# Editing a minibinder against a RiboL-PSP-HEPN domain-containing protein

The target is a RiboL-PSP-HEPN domain-containing protein from Alphaproteobacteria.

Target sequence: MKYFDVIEASYLATDIALSERQAADESSPLEIDGSPPAVTAQYVNERAYFVLLVAQFEDLVNNAVNVQIDRGREASDWRTRELWGAVVPRTKRIQDIPFKLRLALLIDRQRVEYRDACGLYDARNLIAHGVLDGPLSIQTAINQLRAVASLIQEVP

Starting binder sequence: NSLAREFRRLVRRANRQIRRGGLNPEEARRAYKRAIRKFLREAARRGEDREDALAVILEYRRRVQ

The two are predicted to dock like this:
């Protein structure tokens, strides 16, 4: 995840700034109208940064999956090559493989980390399509993405 | 679970056919492909999610490596 830490640091800095703006607005005795409320801006900011963080995670997944596909296609055992050919035809690009299948190539589907990552990917897709009213804790998401990333790094 | 057992059963049958029939490498490969295709067709006919069926094949691969 090449830019994950920089994106997280940027989120924290912008979230602090938006929180300080909200505190200033609430202390104004003549607060009438202004730019979007700081609470609303924080809500959108959290979701925008979440989308960026999931994109970094997806890049890690895709790179790891490409390594596994290359190894499977070049395996000395012909039965292994047939299994890989059945699941990942040479005509498919990595992005044409459903995310839950991409992740299943790397980690056991029975792990909680698998379910968490699939849920975060679905949440990212909803946000990308304009569904902003769903629950999200970006700190929980960051922790979950790092846990799954650690498991992916353990894949031989 | 039952999907994983079905896949193992079909692959074991194909491997027995290859051994007993003395199949050449090309015939053996075709028999193995037929077993995989049969599994995917049966899963689809039973209304199973295609991604789940494909994941079962990948999980089998991890077990035999």
């Amino acid at each position: 995840m090449k830019y994950f830490d920089v994106i997280e640091a940027s989120y924290l800095a912008t979230d602090i700034a938006l929180s300080e703006r909200q505190a200033a607005d609430e202390s104004s005795p003549l607060e009438i109208d202004g730019s979007p409320p700081a609470v609303t801006a924080q809500y959108v900011n959290e979701r925008a940064y979440f989308v960026l963080l999931v994109a970094q995670f997806e890049d890690l997944v895709n790179n790891a999956v490409n390594v596994q596909i290359d190894r499977g296609r070049e395996a000395s055992d012909w039965r292994t090559r047939e299994l890989w050919g059945a699941v990942v035809p040479r005509t498919k690009r990595i992005q044409d493989i459903p995310f839950k299948l991409r992740l299943a190539l790397l980690i056991d589907r029975q792990r909680v980390e698998y379910r968490d990552a699939c849920g975060l990917y679905d949440a990212r897709n909803l946000i990308a399509h304009g569904v902003l009213d769903g629950p999200l804790s970006i700190q929980t998401a960051i922790n979950q993405l790092r846990a799954v990333a650690s498991l992916i790094q353990e894949v031989p | 679970n039952s999907l994983a057992r079905e896949f193992r059963r079909l692959v074991r049958r194909a491997n027995r056919q290859i051994r007993r029939g003395g199949l050449n490498p090309e015939e053996a490969r075709r028999a193995y492909k037929r077993a995989i295709r049969k599994f995917l067709r049966e899963a689809a006919r039973r209304g199973e999610d295609r991604e789940d069926a494909l994941a079962v094949i990948l999980e089998y691969r991890r077990r035999v490596q």

Every structure and outcome below comes from computation rather than from measurement in an assay.

Step 1. Under the edit Asn15 to His, the binder's predicted affinity moves sharply downward. Asn15, in the first helix, forms a hydrogen bond with target Arg79, whereas histidine only grazes that residue. The bulkier, more rigid ring may fit poorly beside the arginine. The starting design remains the parent sequence.

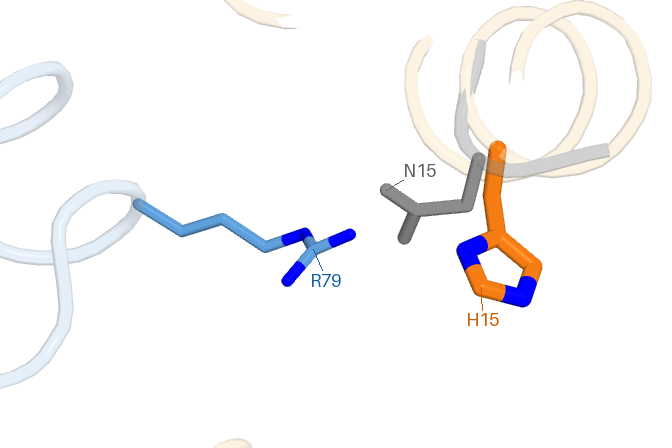
Asn15 to His beside target Arg79, with the old side chain in gray, the new one in orange and the target in blue. Dashes in these pictures mark polar contacts in a single prediction; some don't hold up in repeat predictions, and the text doesn't count them.

Step 2. Our model suggests that Lys33 to Arg, in the second helix, enhances recognition of the target. Lysine rests against target Glu82, and arginine keeps that contact while adding a salt bridge. Its longer reach and flat guanidinium group probably pair more readily with the carboxylate. Arg33 is carried forward in the new parent sequence.

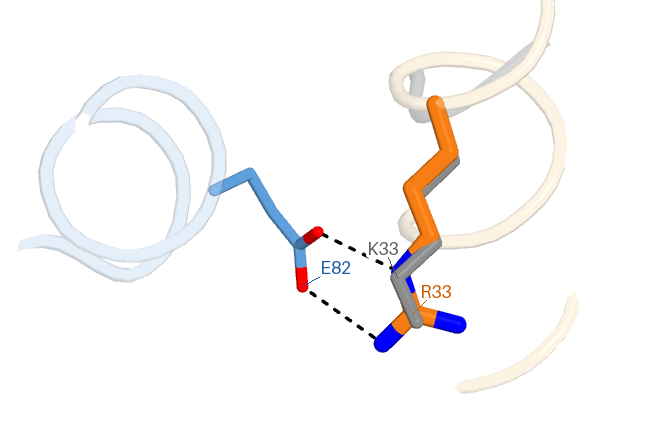
Lys33 to Arg, shown with target Glu82.

Step 3. Predicted affinity following Glu59 to Asp, with the parent sequence as reference, decreases steeply. Glu59, in the third helix, forms a salt bridge with target Arg109. Aspartate has the same charge but is one methylene shorter and hardly reaches the arginine, so length appears to matter here. Binder Leu58 also loses contact with target Trp84. The edit is dropped.

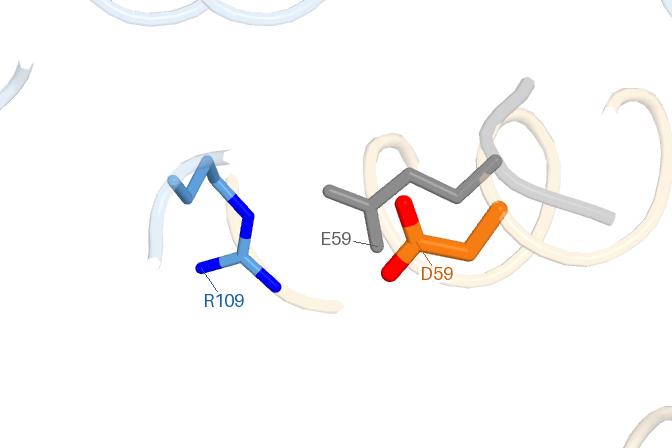
Glu59 to Asp, shown with target Arg109.

Step 4. If Ala28 to Met and Ala55 to Glu are applied together, binding is predicted to go down a long way. In the parent sequence, Ala28 in the second helix touches target Trp78, and Ala55 in the third touches target Arg109. The variant cannot be placed reliably on the target, leaving no new contacts to interpret. Either larger side chain might crowd its site, but their effects cannot be separated. Neither is kept.

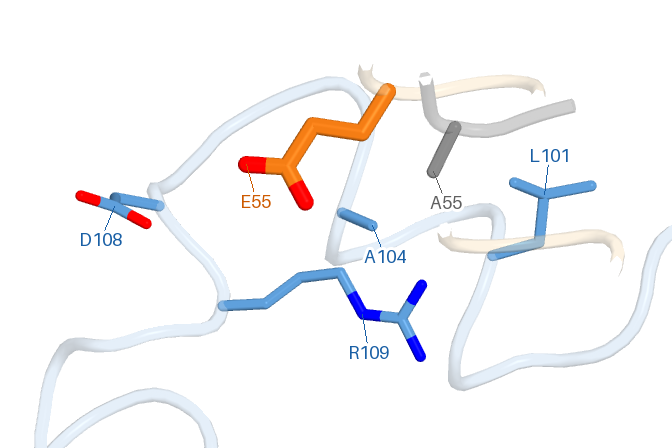
Ala55 to Glu, shown with target Leu101, Ala104, Asp108 and Arg109.

Step 5. Under Tyr32 to Trp and Arg61 to Phe, modelled affinity falls markedly. Tyr32, in the second helix, lies across target Trp78, Arg79, Glu82 and Leu83. Tryptophan gains a hydrogen bond to the Arg79 backbone but lets go of Glu82 and Leu83. In the third helix, position 61 trades target Trp84 for Thr80 and Leu83. The new rings may shift how the helices sit, although this step alone cannot assign the loss to either. Both are discarded.

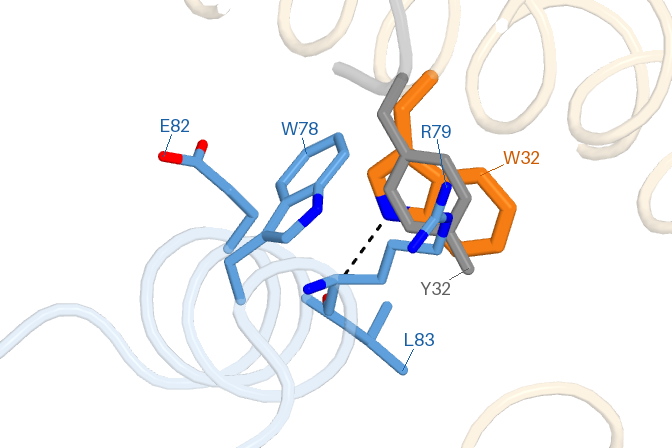
Tyr32 to Trp, shown with target Trp78, Arg79, Glu82 and Leu83.

Step 6. Our model suggests that Ala28 to Lys with Leu58 to Val has little effect on recognition of the target. Lysine still touches target Trp78, plausibly through the hydrocarbon part of its side chain. In the third helix, the shorter valine keeps leucine's contacts with target Val87 and Leu105 but loses Trp84. Each edit may be tolerated, or one may offset the other. The parent sequence is unchanged.

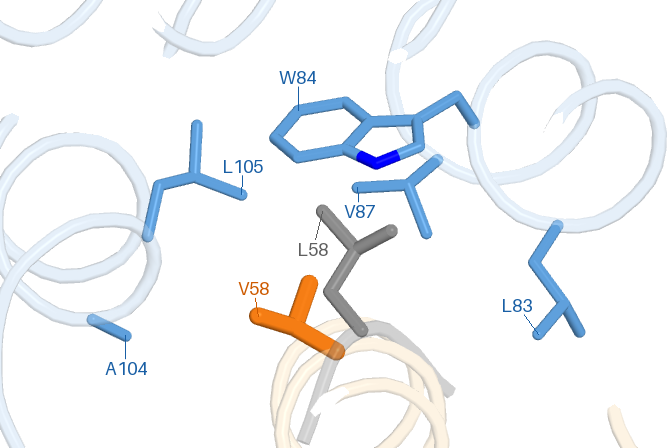
Leu58 to Val, shown with target Leu83, Trp84, Val87, Ala104 and Leu105.

Step 7. After Ile18 to Val and Tyr60 to Phe, computed affinity decreases greatly relative to the parent sequence. Ile18, in the first helix, only brushes target Trp78 and Arg79, and valine retains just the faint contact with Arg79. Tyr60, in the third helix, leans on target Leu83, which phenylalanine scarcely meets. Binder Arg61 also swaps its Trp84 contact for a hydrogen bond to target Thr80. Removing a methyl and a hydroxyl seems to loosen the fit, though the share of each is unknown. Neither edit stays.

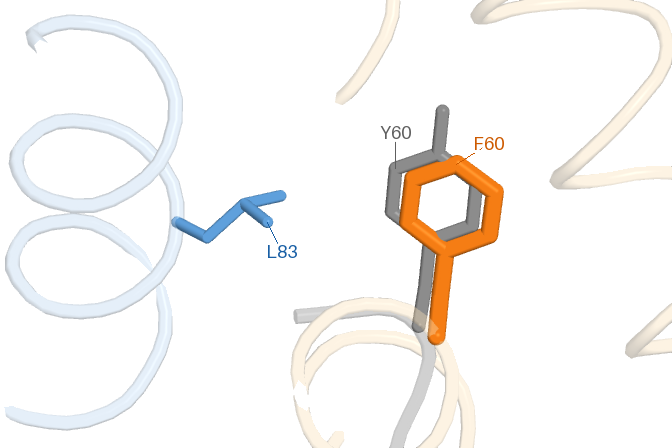
Tyr60 to Phe, shown with target Leu83.

Step 8. If Leu54 to Lys is applied to the binder, predicted binding drops sharply. Leu54, in the third helix, nestles against target Val87 and Leu101, while the lysine variant has no dependable bound position. A likely reason is the cost of burying a charge among nonpolar side chains. Leucine is retained.

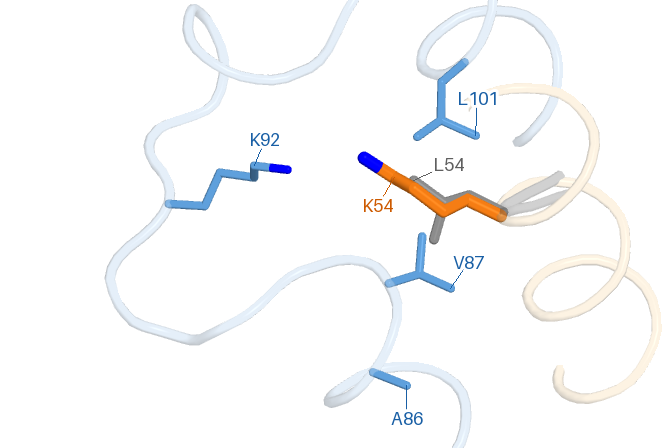
Leu54 to Lys, overlaid on the parent's pose, with target Ala86, Val87, Lys92 and Leu101.

Step 9. Under Arg29 to Tyr, expected affinity moves far downward. Arg29, in the second helix, lies against target Trp78 and Glu82. With tyrosine, the arrangement of the complex becomes uncertain, so contacts cannot explain the result. A stiff aromatic ring may be harder to accommodate here than a flexible polar chain. The edit is set aside.

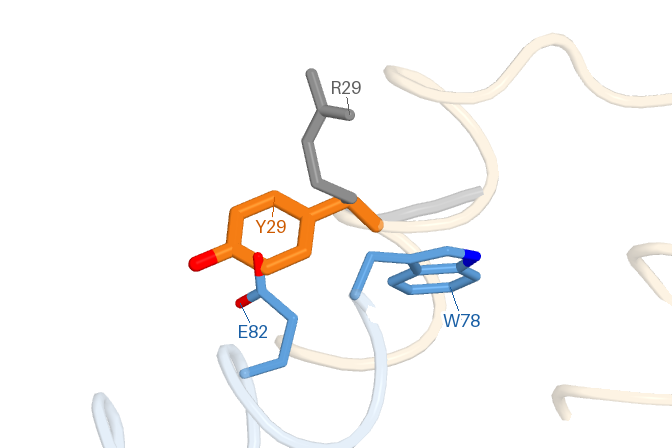
Arg29 to Tyr, overlaid on the parent's pose, with target Trp78 and Glu82.

Step 10. Our model suggests that Asp52 to Val with Ala55 to Thr strongly hinders recognition of the target. Asp52, in the third helix, forms salt bridges with target Lys100 and Arg109, whereas valine makes no lasting contact. Threonine touches Arg109 as alanine does. The nearby binder loop residue Asp49 also loses its bridge to Lys100. Lost charge pairing is a plausible cause, but threonine may contribute. Both edits are dropped.

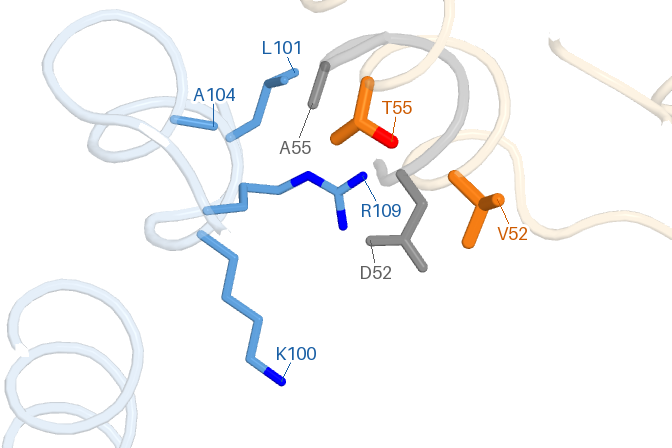
Asp52 to Val and Ala55 to Thr, shown with target Lys100, Leu101, Ala104 and Arg109.

Step 11. Modelled affinity following Ala28 to Gly and Ile36 to Leu, both in the second helix, decreases substantially against the parent sequence. Glycine nearly loses alanine's contact with target Trp78, while leucine meets target Glu82, Leu83 and Ala86 just as isoleucine does. Farther away, binder Asp49, Glu51 and Asp52 all disengage from target Lys100. Glycine's helix-weakening tendency or leucine's different branching could shift the binder, but neither is tested alone. The parent sequence stands.

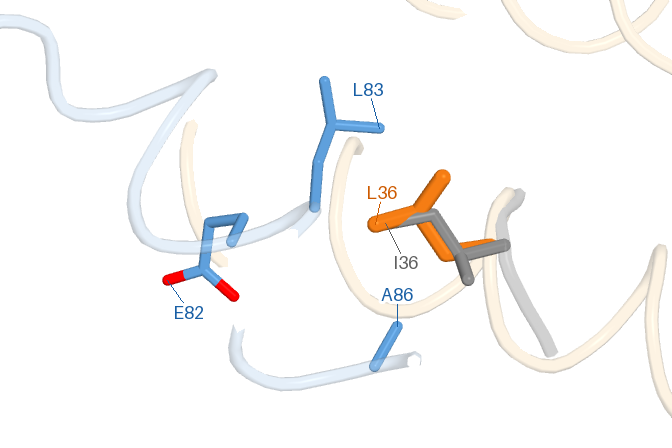
Ile36 to Leu, shown with target Glu82, Leu83 and Ala86.

Step 12. If Tyr32 to Asp and Leu58 to Phe are applied, binding is expected to go down severely. No trustworthy complex emerges. Aspartate replaces the ring covering target Trp78, Arg79, Glu82 and Leu83 with a negative charge that could repel Glu82. Phenylalanine may overfill the space leucine occupies beside target Trp84, Val87 and Leu105. Either could be responsible, and neither is kept.

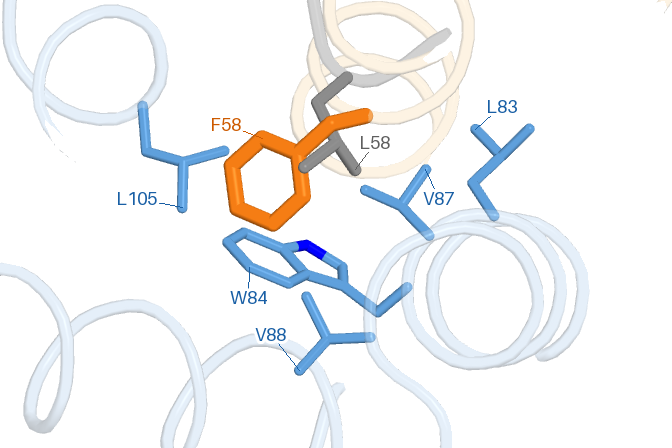
Leu58 to Phe, overlaid on the parent's pose, with target Leu83, Trp84, Val87, Val88 and Leu105.

Step 13. Under Tyr32 to Trp alone, predicted affinity moves steeply downward. Tryptophan keeps tyrosine's contacts with target Trp78, Arg79, Glu82 and Leu83 and adds a hydrogen bond to the Arg79 backbone. However, binder Phe7 and Tyr60 both lose touch with Leu83, suggesting that the larger ring disturbs the surrounding fit. This edit could therefore account for the loss in step 5 without any help from Phe61. Tyrosine stays.

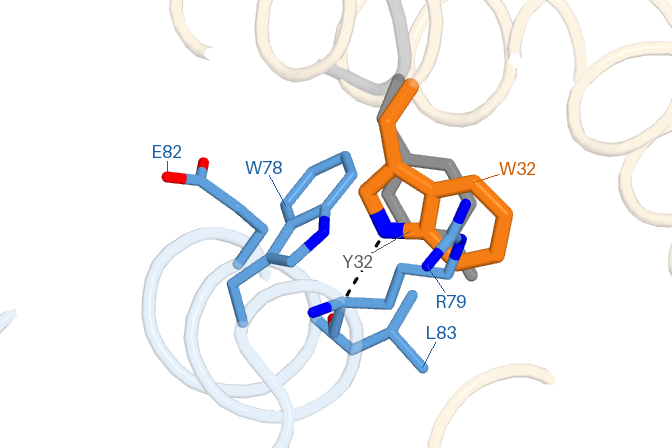
Tyr32 to Trp as a single edit, shown with target Trp78, Arg79, Glu82 and Leu83.

Step 14. Our model suggests that Asp52 to Tyr greatly hinders recognition of the target. Tyrosine lies against target Arg109 but cannot replace aspartate's salt bridges to it and to Lys100. Binder Asp49 again loses its bridge to Lys100. Together with step 10, this points to a need for negative charge at position 52. Aspartate is retained.

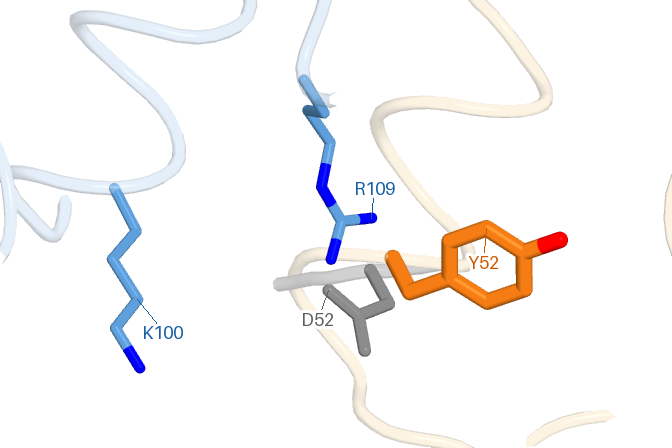
Asp52 to Tyr, shown with target Lys100 and Arg109.

Step 15. With the parent sequence as reference, predicted affinity following Tyr60 to Leu decreases. Leucine gives up tyrosine's contact with target Leu83 and finds no stable partner. Binder Arg62 also loses its hydrogen bonds to the backbone of target Ala104 and Leu105. Since phenylalanine also draws away from Leu83 in step 7, the complete tyrosine side chain may help seat this end of the helix. The edit is not kept.

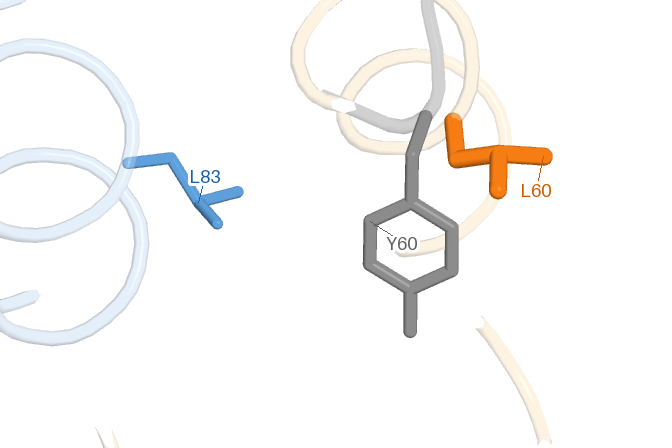
Tyr60 to Leu, shown with target Leu83.

Step 16. If Arg29 to Gln and Arg61 to Met are applied, binding is predicted to go up. Glutamine leaves target Trp78, forms a hydrogen bond with Glu82 and reaches Gly85 and Ala86. Methionine extends arginine's contact with target Trp84 to Leu83 and Val87, a nonpolar patch that should suit a flexible, uncharged chain. Binder Ile18 and Pro25 now meet Trp78, while Phe7 leaves Leu83 and Tyr32 leaves Trp78. Asn15 loses its hydrogen bond to Arg79, so that bond alone may not explain step 1. The gain belongs to the pair of edits, and both are carried forward.

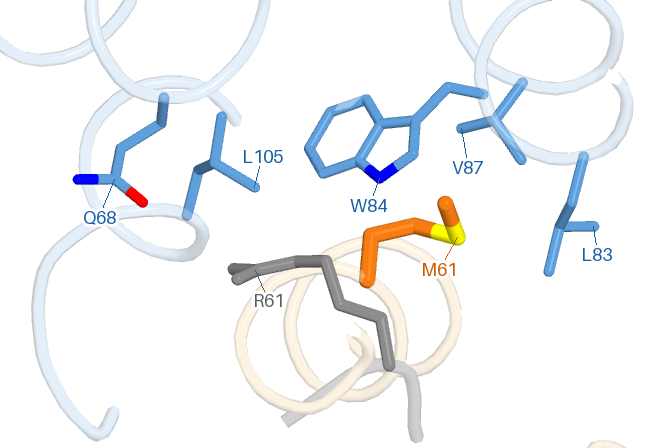
Arg61 to Met, shown with target Gln68, Leu83, Trp84, Val87 and Leu105.

The best design combines Arg29 to Gln, Lys33 to Arg and Arg61 to Met. Its interface is modelled with confidence, and its predicted binding is far stronger than that of the starting design.

Final binder sequence: NSLAREFRRLVRRANRQIRRGGLNPEEAQRAYRRAIRKFLREAARRGEDREDALAVILEYMRRVQ

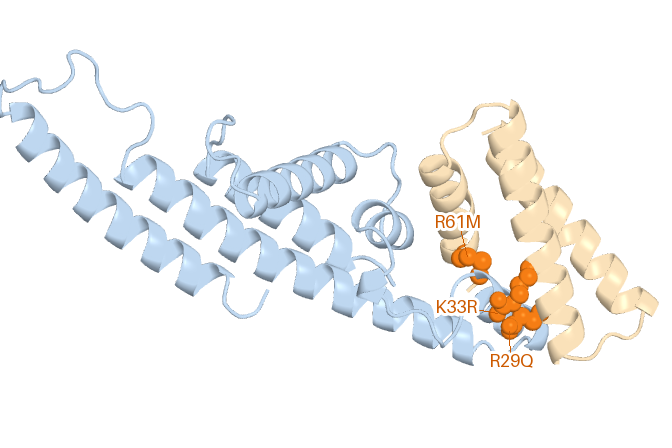
The final complex, with the target in pale blue, the binder in pale orange and the side chains that differ from the start as orange spheres.

For this target, the predictions favor a binder whose third helix presents aliphatic side chains to the nonpolar surface of target Leu83, Trp84, Val87, Leu101 and Leu105. Binder Leu54, Ile57, Leu58 and Met61 fill that role. Alongside them, the predictions favor acidic residues facing target Arg109: aspartate at 52 and the longer glutamate at 59. Binder Arg62 adds a salt bridge to target Asp108 and hydrogen bonds to the neighboring backbone, although it is never edited.

On the second helix, the predictions favor tyrosine at 32, lying over target Arg79, Glu82 and Leu83, and a flexible polar residue at 29, with glutamine bonding to Glu82 in the best design. Arginine is preferred to lysine at 33, though in the final complex it touches target Ala86 and no longer bridges to Glu82. Binder Ile18, Pro25 and Ala28 cover target Trp78.

The predictions argue against lysine at 54, uncharged residues at 52, a shorter acid at 59 and leucine in place of Tyr60. They also disfavor histidine at 15, tyrosine at 29 and tryptophan at 32, where even an added hydrogen bond does not appear to make up for a poorer fit.